The surface that this antibody Fv covered on 4-carboxymuconolactone decarboxylase was largely helical, with hydrophobic patches set among charged side chains and loops at its margins. The structures and outcomes described here were computed with a model and have not been verified by measurement.

Target sequence: MIEYPENYLTFQEMFPELIQAHEHAGTLARNVGPIDVKTGHLIQLAACVALRSEGGAHSHARRAIAAGASSEEIYHMIALLVDTVGFSTAAAAFSWMNDIIGTNL

Starting design: VH: DVQLVESGGGLVQPGGSRKLSCAASGFDFREHAMHWVRQAPEKGLEWVAYINTASTQIYYADTVKGRFTISRDNPKNTLFLQMTSLRSEDTAMYYCARMYDHDFIDLYYVDVWGAGTTVTVSS VL: DIQLTQSPASLAVSLGQRVTISCRASESVRRFGLNYLQWYQQKPGQPPKLLIYAASHLQSGVPARFSGSGSGTDFSLNIHPVEEDDIAMYFCQQTLQLPLTFGGGTKLEIK

This is the structural model for those sequences.
Amino acid sequence: MIEYPENYLTFQEMFPELIQAHEHAGTLARNVGPIDVKTGHLIQLAACVALRSEGGAHSHARRAIAAGASSEEIYHMIALLVDTVGFSTAAAAFSWMNDIIGTNL
Amino acid sequence: DVQLVESGGGLVQPGGSRKLSCAASGFDFREHAMHWVRQAPEKGLEWVAYINTASTQIYYADTVKGRFTISRDNPKNTLFLQMTSLRSEDTAMYYCARMYDHDFIDLYYVDVWGAGTTVTVSS
Amino acid sequence: DIQLTQSPASLAVSLGQRVTISCRASESVRRFGLNYLQWYQQKPGQPPKLLIYAASHLQSGVPARFSGSGSGTDFSLNIHPVEEDDIAMYFCQQTLQLPLTFGGGTKLEIK
């Protein structure tokens, strides 16, 4: 059985220029306005939580931390989402953030 | 298109100091964590240091901890390695290396290496 | 630290033959359904070049005669058919955790 991360990579290999353009658009979007890089990744992280995208949530959380977010800010983001996306979704996000907080990569 | 160019190497005596630079072009330097990796003559590769995009997470190999300092100037697209208390075993080709991060899965790896700059520590 | 052991240390093969290079990790480099294991090619006088990421995925621009396989602790790089341009040092690398570690390298020559 092929898991979602491997399917994503297979799709990228089939259509590399499309995925490259898509990721370039994400970089541009983070830089076209006044929202700083840290906050931009926290916003994208919250969107991934709402969509139940574990891989996207991991990636944006790690990059938010790389841009200066603290673990307290990550957990506060989850708390903000409880009323918006429901406790079950917030609890899943809490588990996903625990996967990456405290690692050195 | 993507390019990393190191400079600042050369011959230095033991106990001396050197600052290496790495000029980045063809990509958004602010979006990438960076590494220094070295290769001693006729030997393998050794990771040296890591710096994240905001300079808030910095890590060193035990072999250089306390002697080397990694830093970056994002407005100038430049990565640095300040080396002090140099020893003969620090003789190597020093590479800067870009970390690539995927948007939709939690996957990261070094995807681009610079051409390298040689530091030779000799009495 | 995660140690990577490559074998063989060197080999010489005829053009058109198959090469298999092994990389064994001292502990698993698999997490979140992915293997954090890369293969690099280093031609004489050049910096390393990424060939394979996540154990089995070809970097853009790398010829299809390169392939990677394996999971967890045991990985292989396969080259078939070997061409003259493939004379190089090959090494594996893990990015699951710091320190980043590399295999000792495998020198490929054409006889």
């Amino acid at each position: 059985m092929i898991e979602y991360p491997e399917n994503y990579l297979t799709f990228q290999e089939m259509f590399p220029e499309l995925i490259q353009a898509h990721e370039h658009a994400g970089t541009l979007a983070r830089n076209v306005g006044p929202i700083d890089v840290k906050t931009g990744h926290l916003i994208q992280l919250a969107a991934c939580v709402a969509l139940r995208s574990e891989g996207g949530a991991h990636s944006h959380a790690r990059r938010a931390i790389a841009a200066g977010a603290s673990s307290e800010e990550i957990y506060h983001m989850i708390a903000l989402l409880v009323d918006t996306v429901g406790f079950s979704t917030a609890a899943a996000a809490f588990s996903w953030m625990n996967d990456i907080i405290g690692t050195n990569l | 298109d993507v390019q990393l160019v190191e400079s600042g190497g050369g011959l230095v005596q033991p106990g001396g100091s050197r600052k290496l630079s790495c000029a980045a072009s063809g990509f958004d330097f602010r979006e990438h964590a960076m590494h220094w990796v070295r290769q001693a003559p006729e030997k393998g590769l050794e990771w040296v240091a890591y710096i994240n995009t905001a300079s808030t997470q910095i890590y060193y190999a035990d072999t250089v901890k306390g002697r080397f300092t990694i830093s970056r100037d994002n407005p100038k697209n430049t990565l640095f390695l300040q080396m002090t208390s140099l020893r003969s075993e620090d003789t190597a080709m020093y590479y800067c290396a870009r970390m690539y991060d995927h948007d939709f899965i939690d996957l990261y790896y070094v995807d681009v290496w610079g051409a390298g700059t040689t530091v030779t520590v000799s009495s | 630290d995660i140690q990577l052991t490559q074998s063989p240390a060197s080999l010489a093969v005829s053009l058109g033959q198959r090469v298999t290079i092994s990389c064994r990790a001292s502990e698993s480099v698999r997490r979140f359904g992915l293997n954090y294991l890369q293969w690099y090619q280093q031609k004489p006088g050049q910096p390393p070049k990424l060939l394979i990421y996540a154990a089995s995925h070809l970097q853009s621009g790398v010829p299809a005669r390169f392939s990677g396989s394996g999971s967890g602790t045991d990985f292989s790089l396969n080259i078939h058919p070997v061409e003259e341009d493939d004379i190089a040092m090959y090494f594996c690398q893990q990015t699951l955790q710091l320190p980043l570690t590399f295999g000792g390298g495998t020198k490929l020559e054409i006889k």

Numbering runs sequentially along each chain, and binder residues are labelled heavy or light. Heavy CDR-H3 reached from target P5, Y8 and L9 across to S59, R62 and R63. CDR-H1 lay by target N31 and CDR-H2 by A66, while the light chain met both ends of the target sequence. Each round began from the working design, the best so far.

## Round 1: heavy I105W

Heavy I105, in CDR-H3, rested against target P5, Y8 and L9. Tryptophan left the predicted hold on the target as it was, and was not kept. The ring gained Y4 and G55 but gave up L9, apparently trading one patch of surface for another.

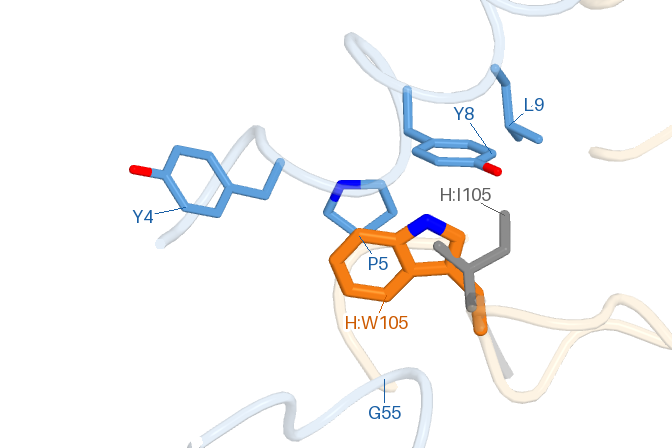
Heavy I105W with target Y4, P5, Y8, L9 and G55, showing the old side chain in gray, the new in orange and target residues in blue. Each close-up shows one of several predicted models, with close polar atoms joined by dashes; the discussion ignores those that don't recur across predictions.

## Round 2: heavy D101P and D106N

In CDR-H3, heavy D101 lay against target R63, while heavy D106 touched H58 and formed a salt bridge with R62. Predicted affinity was unaltered, and both aspartates stayed. Proline still met R63, and asparagine hydrogen-bonded to R62, suggesting that a neutral polar partner could serve this arginine.

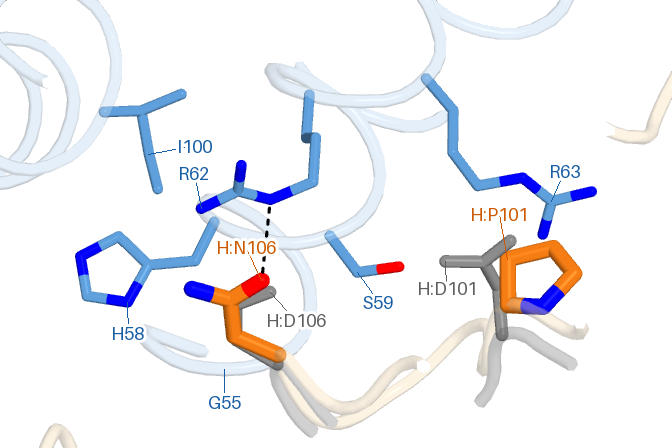
Heavy D106N and D101P with target H58, S59, R62 and R63.

## Round 3: heavy H102M

Heavy H102 hydrogen-bonded to target Q12 and, through its backbone, to S59. Methionine did not move modelled binding and was set aside. It lost Q12, settled against L9 and made backbone bonds to S59 and R63, which may have offset the loss.

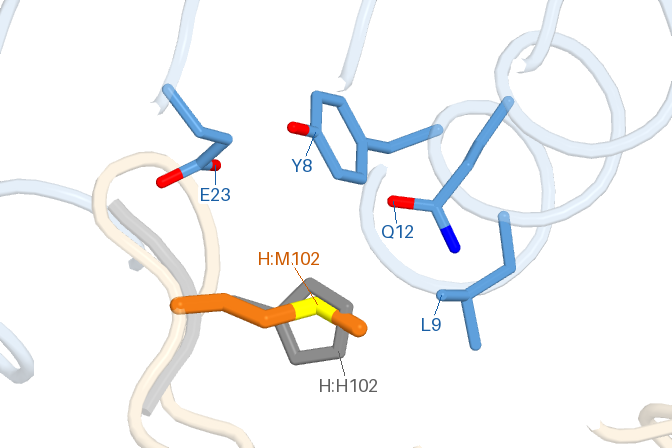
Heavy H102M with target Y8, L9, Q12 and E23.

## Round 4: light L98T

Light L98, in CDR-L3, covered target N104 and L105, with a backbone hydrogen bond to N104. With threonine, predicted binding was unaffected, so leucine remained. The smaller residue still touched L105 and bonded to N104, which was probably enough.

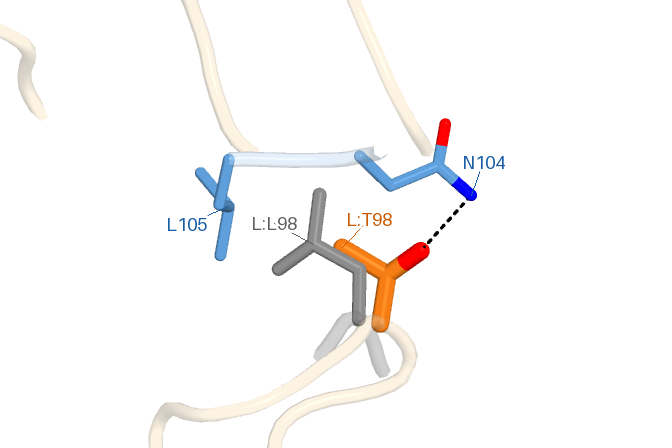
Light L98T with target N104 and L105.

## Round 5: light T95S

Light T95, also in CDR-L3, only grazed target L105. Serine tightened the predicted hold and entered the working design. It was just as remote from the target. Elsewhere, heavy D106 gained a hydrogen bond to H58, heavy N52 lost its bond to A66, and heavy D101 left R63. These contacts did not clearly explain the gain, which may have been indirect.

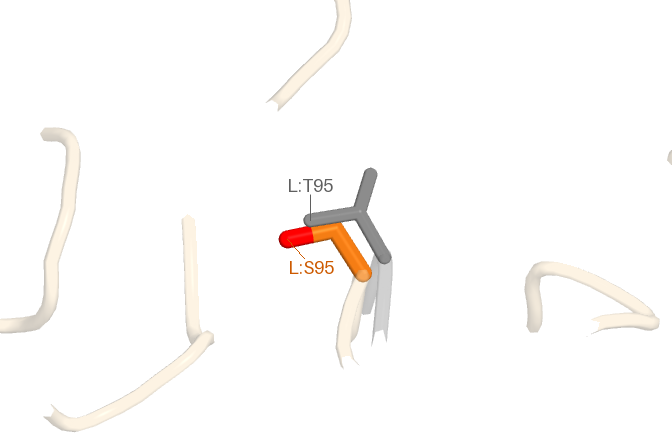
Light T95S, with no target residue close enough to be drawn.

## Round 6: heavy I105Y and light H57F

Heavy I105 touched target P5, Y8 and L9, and light H57, in CDR-L2, touched L9 and hydrogen-bonded to E6 and E13. Predicted affinity fell, and the pair was discarded. Tyrosine met the same residues that tryptophan had met harmlessly, while phenylalanine lay against E6, L9 and T10 without hydrogen bonds. A bulky nonpolar ring beside glutamates was the likelier cost, though neither change was isolated.

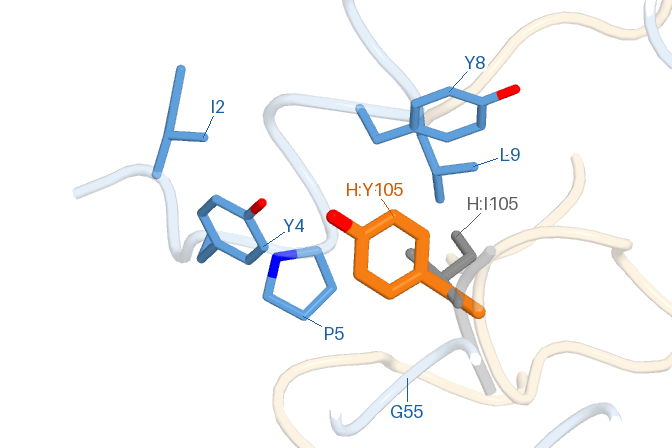
Heavy I105Y with target Y4, P5, Y8, L9 and G55.

## Round 7: heavy N52S

Heavy N52, in CDR-H2, now touched target A66 without bonding to it. Serine improved modelled binding and was carried forward. It restored the hydrogen bond to the A66 backbone, while heavy T56 reached G68 and heavy D101 returned to R63. The shorter side chain probably let the loop fit more closely around this helix end.

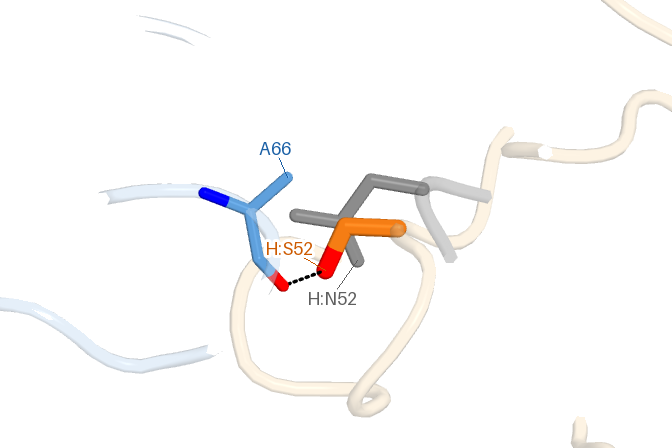
Heavy N52S with target A66.

## Round 8: heavy D101E and light R30N

Heavy D101 leaned on target R63, and light R30, in CDR-L1, formed a salt bridge with E3. Predicted binding was unaffected, and neither change was retained. Glutamate made a salt bridge with R63, while asparagine had no lasting contact. The new and lost ion pairs may have cancelled, or both may have mattered little.

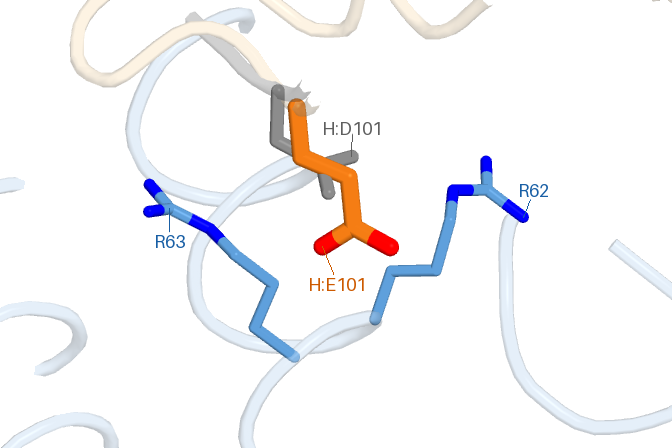
Heavy D101E with target R62 and R63.

## Round 9: heavy Y100N and light H57N

Heavy Y100, in CDR-H3, hydrogen-bonded to target E23, as light H57 did to E6 and E13. The two asparagines left the predicted hold as it was and were dropped. Heavy N100 lost steady contact and light N57 kept only L9, but heavy D103 and F104 made new contacts with E23. The original bonds thus seemed replaceable, and their loss alone was unlikely to explain round 6.

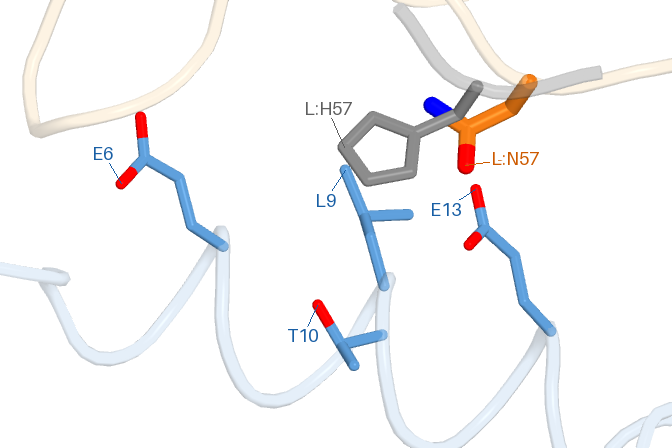
Light H57N with target E6, L9, T10 and E13.

## Round 10: heavy Y100P and light L96S

Heavy Y100 bonded to target E23, while light L96, in CDR-L3, merely brushed L105. Predicted affinity was severely compromised, and the pair was rejected. The model could no longer place the binder reliably, so no new contacts could be read. Since asparagine had been tolerated at heavy 100, proline may have distorted the CDR-H3 backbone, although losing the leucine could also have unsettled the loops.

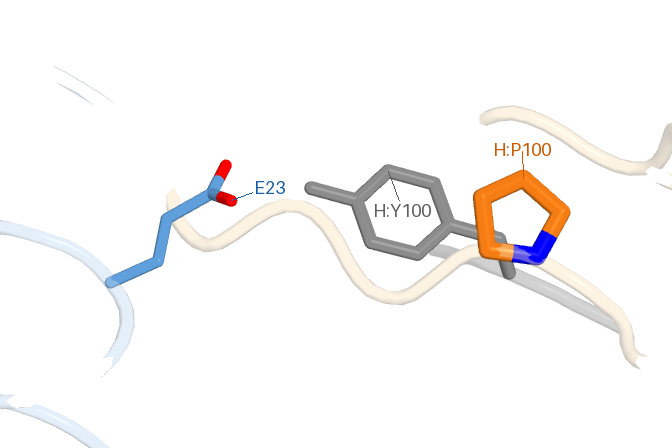
Heavy Y100P with target E23.

## Round 11: heavy D28T

Heavy D28, in CDR-H1, hydrogen-bonded to target N31. Threonine made no real difference to modelled binding and was not adopted. It only skimmed T27 and N31, implying that the original bond contributed little.

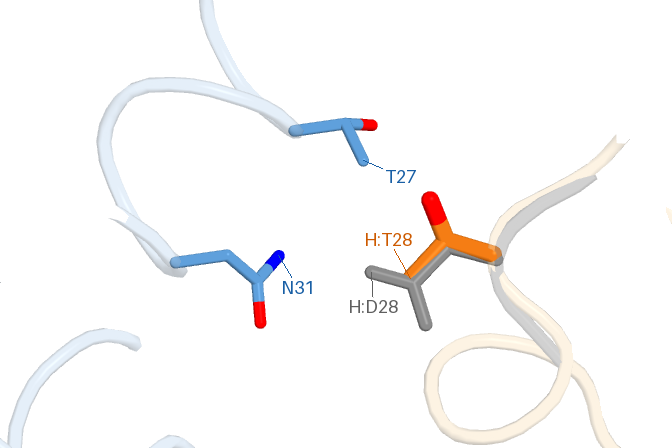
Heavy D28T with target T27 and N31.

## Round 12: heavy D103S and D106E

Heavy D103 formed a salt bridge with target R63, and heavy D106 formed one with R62 while bonding to H58. Predicted binding was unaffected, and the aspartates remained. Serine exchanged R63 for hydrogen bonds to E23. Glutamate kept the R62 bridge and reached I100 and the S59 backbone. This mixed-charge region apparently accepted more than one polar arrangement.

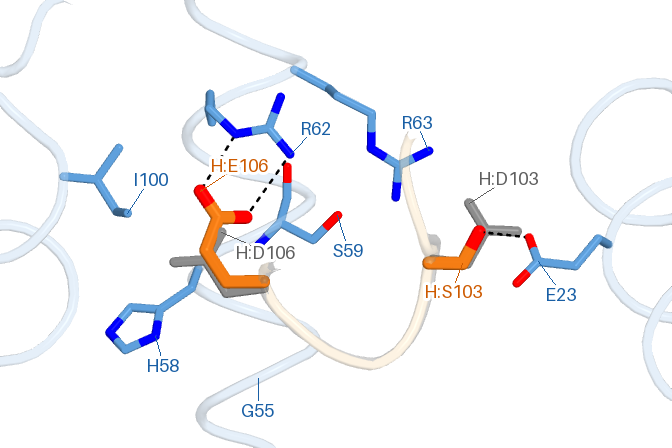
Heavy D106E and D103S with target E23, H58, S59, R62, R63 and I100.

## Round 13: heavy T53F

Heavy T53, in CDR-H2, hydrogen-bonded to the backbone of target A66. With phenylalanine the predicted hold was much the same, so threonine stayed. The ring spread over V37, R63, A66 and A67, but both this position and heavy A54 lost their bonds to A66, probably offsetting the added packing.

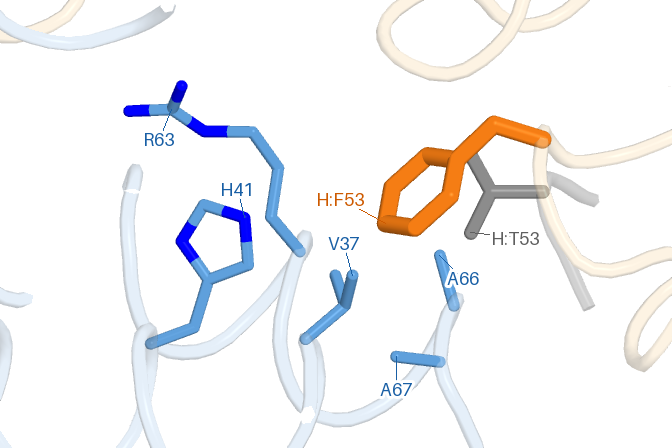
Heavy T53F with target V37, H41, R63, A66 and A67.

## Round 14: heavy Y108K and light G33L

Heavy Y108, in CDR-H3, lay against target R62 and L105, and light G33, in CDR-L1, was just within reach of E3, P5 and E6. Predicted affinity was unaltered, and neither change was kept. Lysine retained the tyrosine's partners but brought positive charge near R62, while leucine met P5. Repulsion and new packing may have balanced.

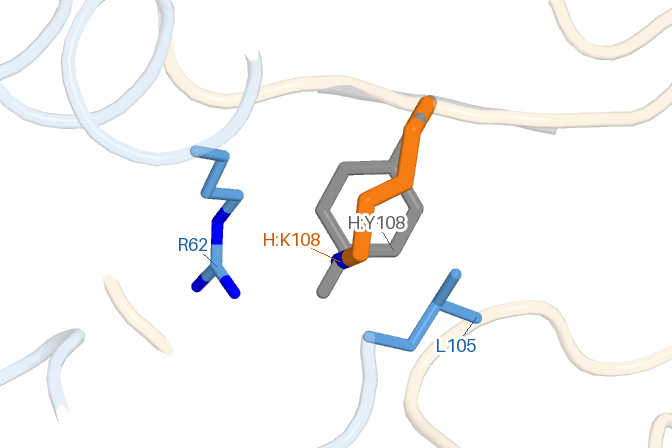
Heavy Y108K with target R62 and L105.

## Round 15: heavy D101T and light R30G

Heavy D101 touched target R63, and light R30 paired with E3. The changes did not shift modelled binding and were set aside. Threonine kept the R63 contact, and glycine made no stable one. With no replacement ion pair this time, the E3 bridge looked dispensable.

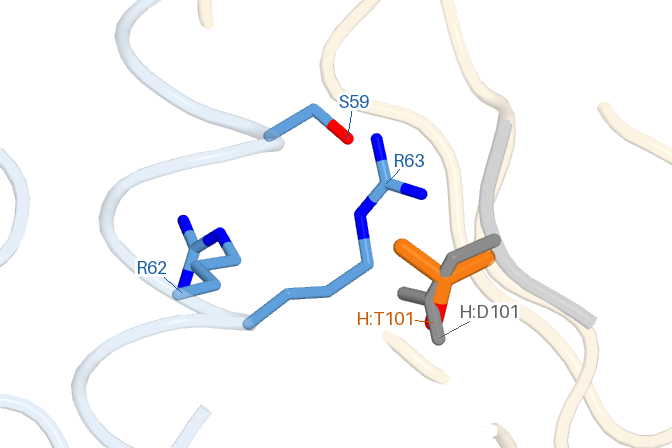
Heavy D101T with target S59, R62 and R63.

## Round 16: heavy Y50M

Heavy Y50, in CDR-H2, rested against target L105. Methionine left predicted binding unaffected and was not retained. It too met L105, so a flexible hydrophobic chain seemed sufficient. Heavy S52 and T53 lost their bonds to A66 without evident cost, a caution against crediting round 7 to a hydrogen bond alone.

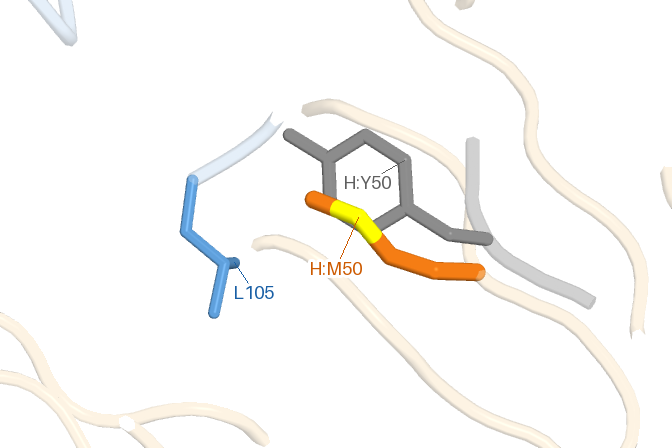
Heavy Y50M with target L105.

## Round 17: heavy Y59K and light S95A

Heavy Y59, in CDR-H2, lay against target N104, and light S95 grazed L105. The predicted hold stayed as it was, as did the working design. Lysine only brushed N104, and alanine remained marginal to L105. The tolerance of alanine suggested that small size mattered more than a hydroxyl at light 95.

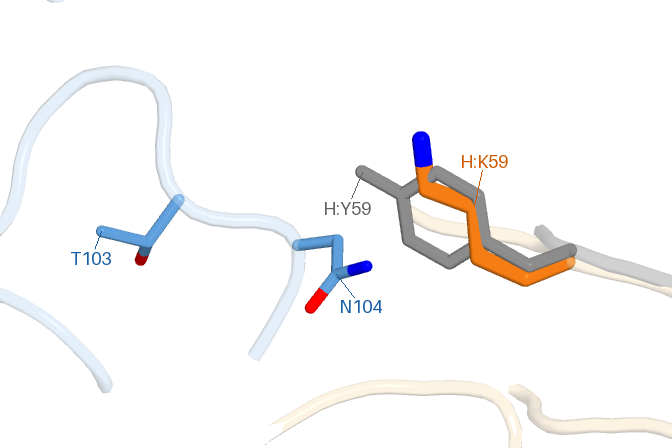
Heavy Y59K with target T103 and N104.

## Round 18: heavy R30E and light G33D

Heavy R30, in CDR-H1, hydrogen-bonded to target N31, and light G33 lay loosely by E3, P5 and E6. Predicted affinity improved, and both changes were kept. Glutamate settled against V37 and aspartate against P5. Heavy E31 gained V37 and a hydrogen bond to H41, and heavy T53 bonded to the A67 backbone, though heavy D106 lost its bond to H58. Reversing the charge may have suited a region containing the target's own R30, but neither change could be credited separately.

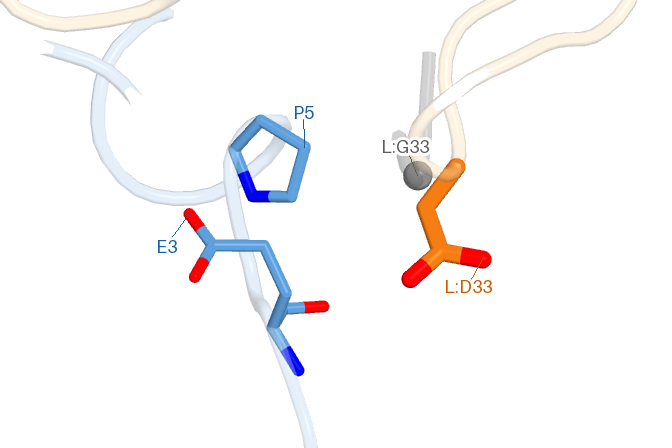
Light G33D with target E3 and P5.

## What the target asked of a binder

The best design carried heavy R30E and N52S with light G33D and T95S. It was predicted to bind far better than the start, with a confidently modelled interface.

Final design: VH: DVQLVESGGGLVQPGGSRKLSCAASGFDFEEHAMHWVRQAPEKGLEWVAYISTASTQIYYADTVKGRFTISRDNPKNTLFLQMTSLRSEDTAMYYCARMYDHDFIDLYYVDVWGAGTTVTVSS VL: DIQLTQSPASLAVSLGQRVTISCRASESVRRFDLNYLQWYQQKPGQPPKLLIYAASHLQSGVPARFSGSGSGTDFSLNIHPVEEDDIAMYFCQQSLQLPLTFGGGTKLEIK

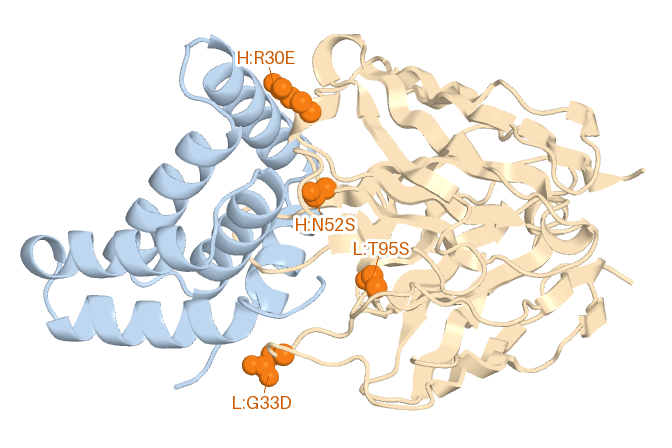
The final complex, with the target in pale blue, the binder in pale orange and side chains that differ from the start as orange spheres.

CDR-H3 carried much of the modelled interface. Hydrophobic heavy F104, I105 and L107 covered target P5, Y8, L9 and H22, though of these only I105 was varied, and larger rings brought no gain. Heavy D103 and D106 paired with target R63 and R62, with neutral polar substitutes tolerated in paired changes. Heavy Y50, Y108 and light L98 surrounded target L105, which accepted various side chains offering some nonpolar surface.

The predictions favored fine adjustments around this core: serine at heavy 52 beside target A66, a small residue at light 95, and acids together at heavy 30 and light 33, against target V37 and P5. Extra bulk or a new salt bridge did not reliably help. They disfavored heavy Y100P with light L96S most strongly, and also heavy I105Y with light H57F. Although those changes were never separated, the cautious reading was to avoid proline at heavy 100, preserve light L96, and keep light 57 polar beside the target's glutamates.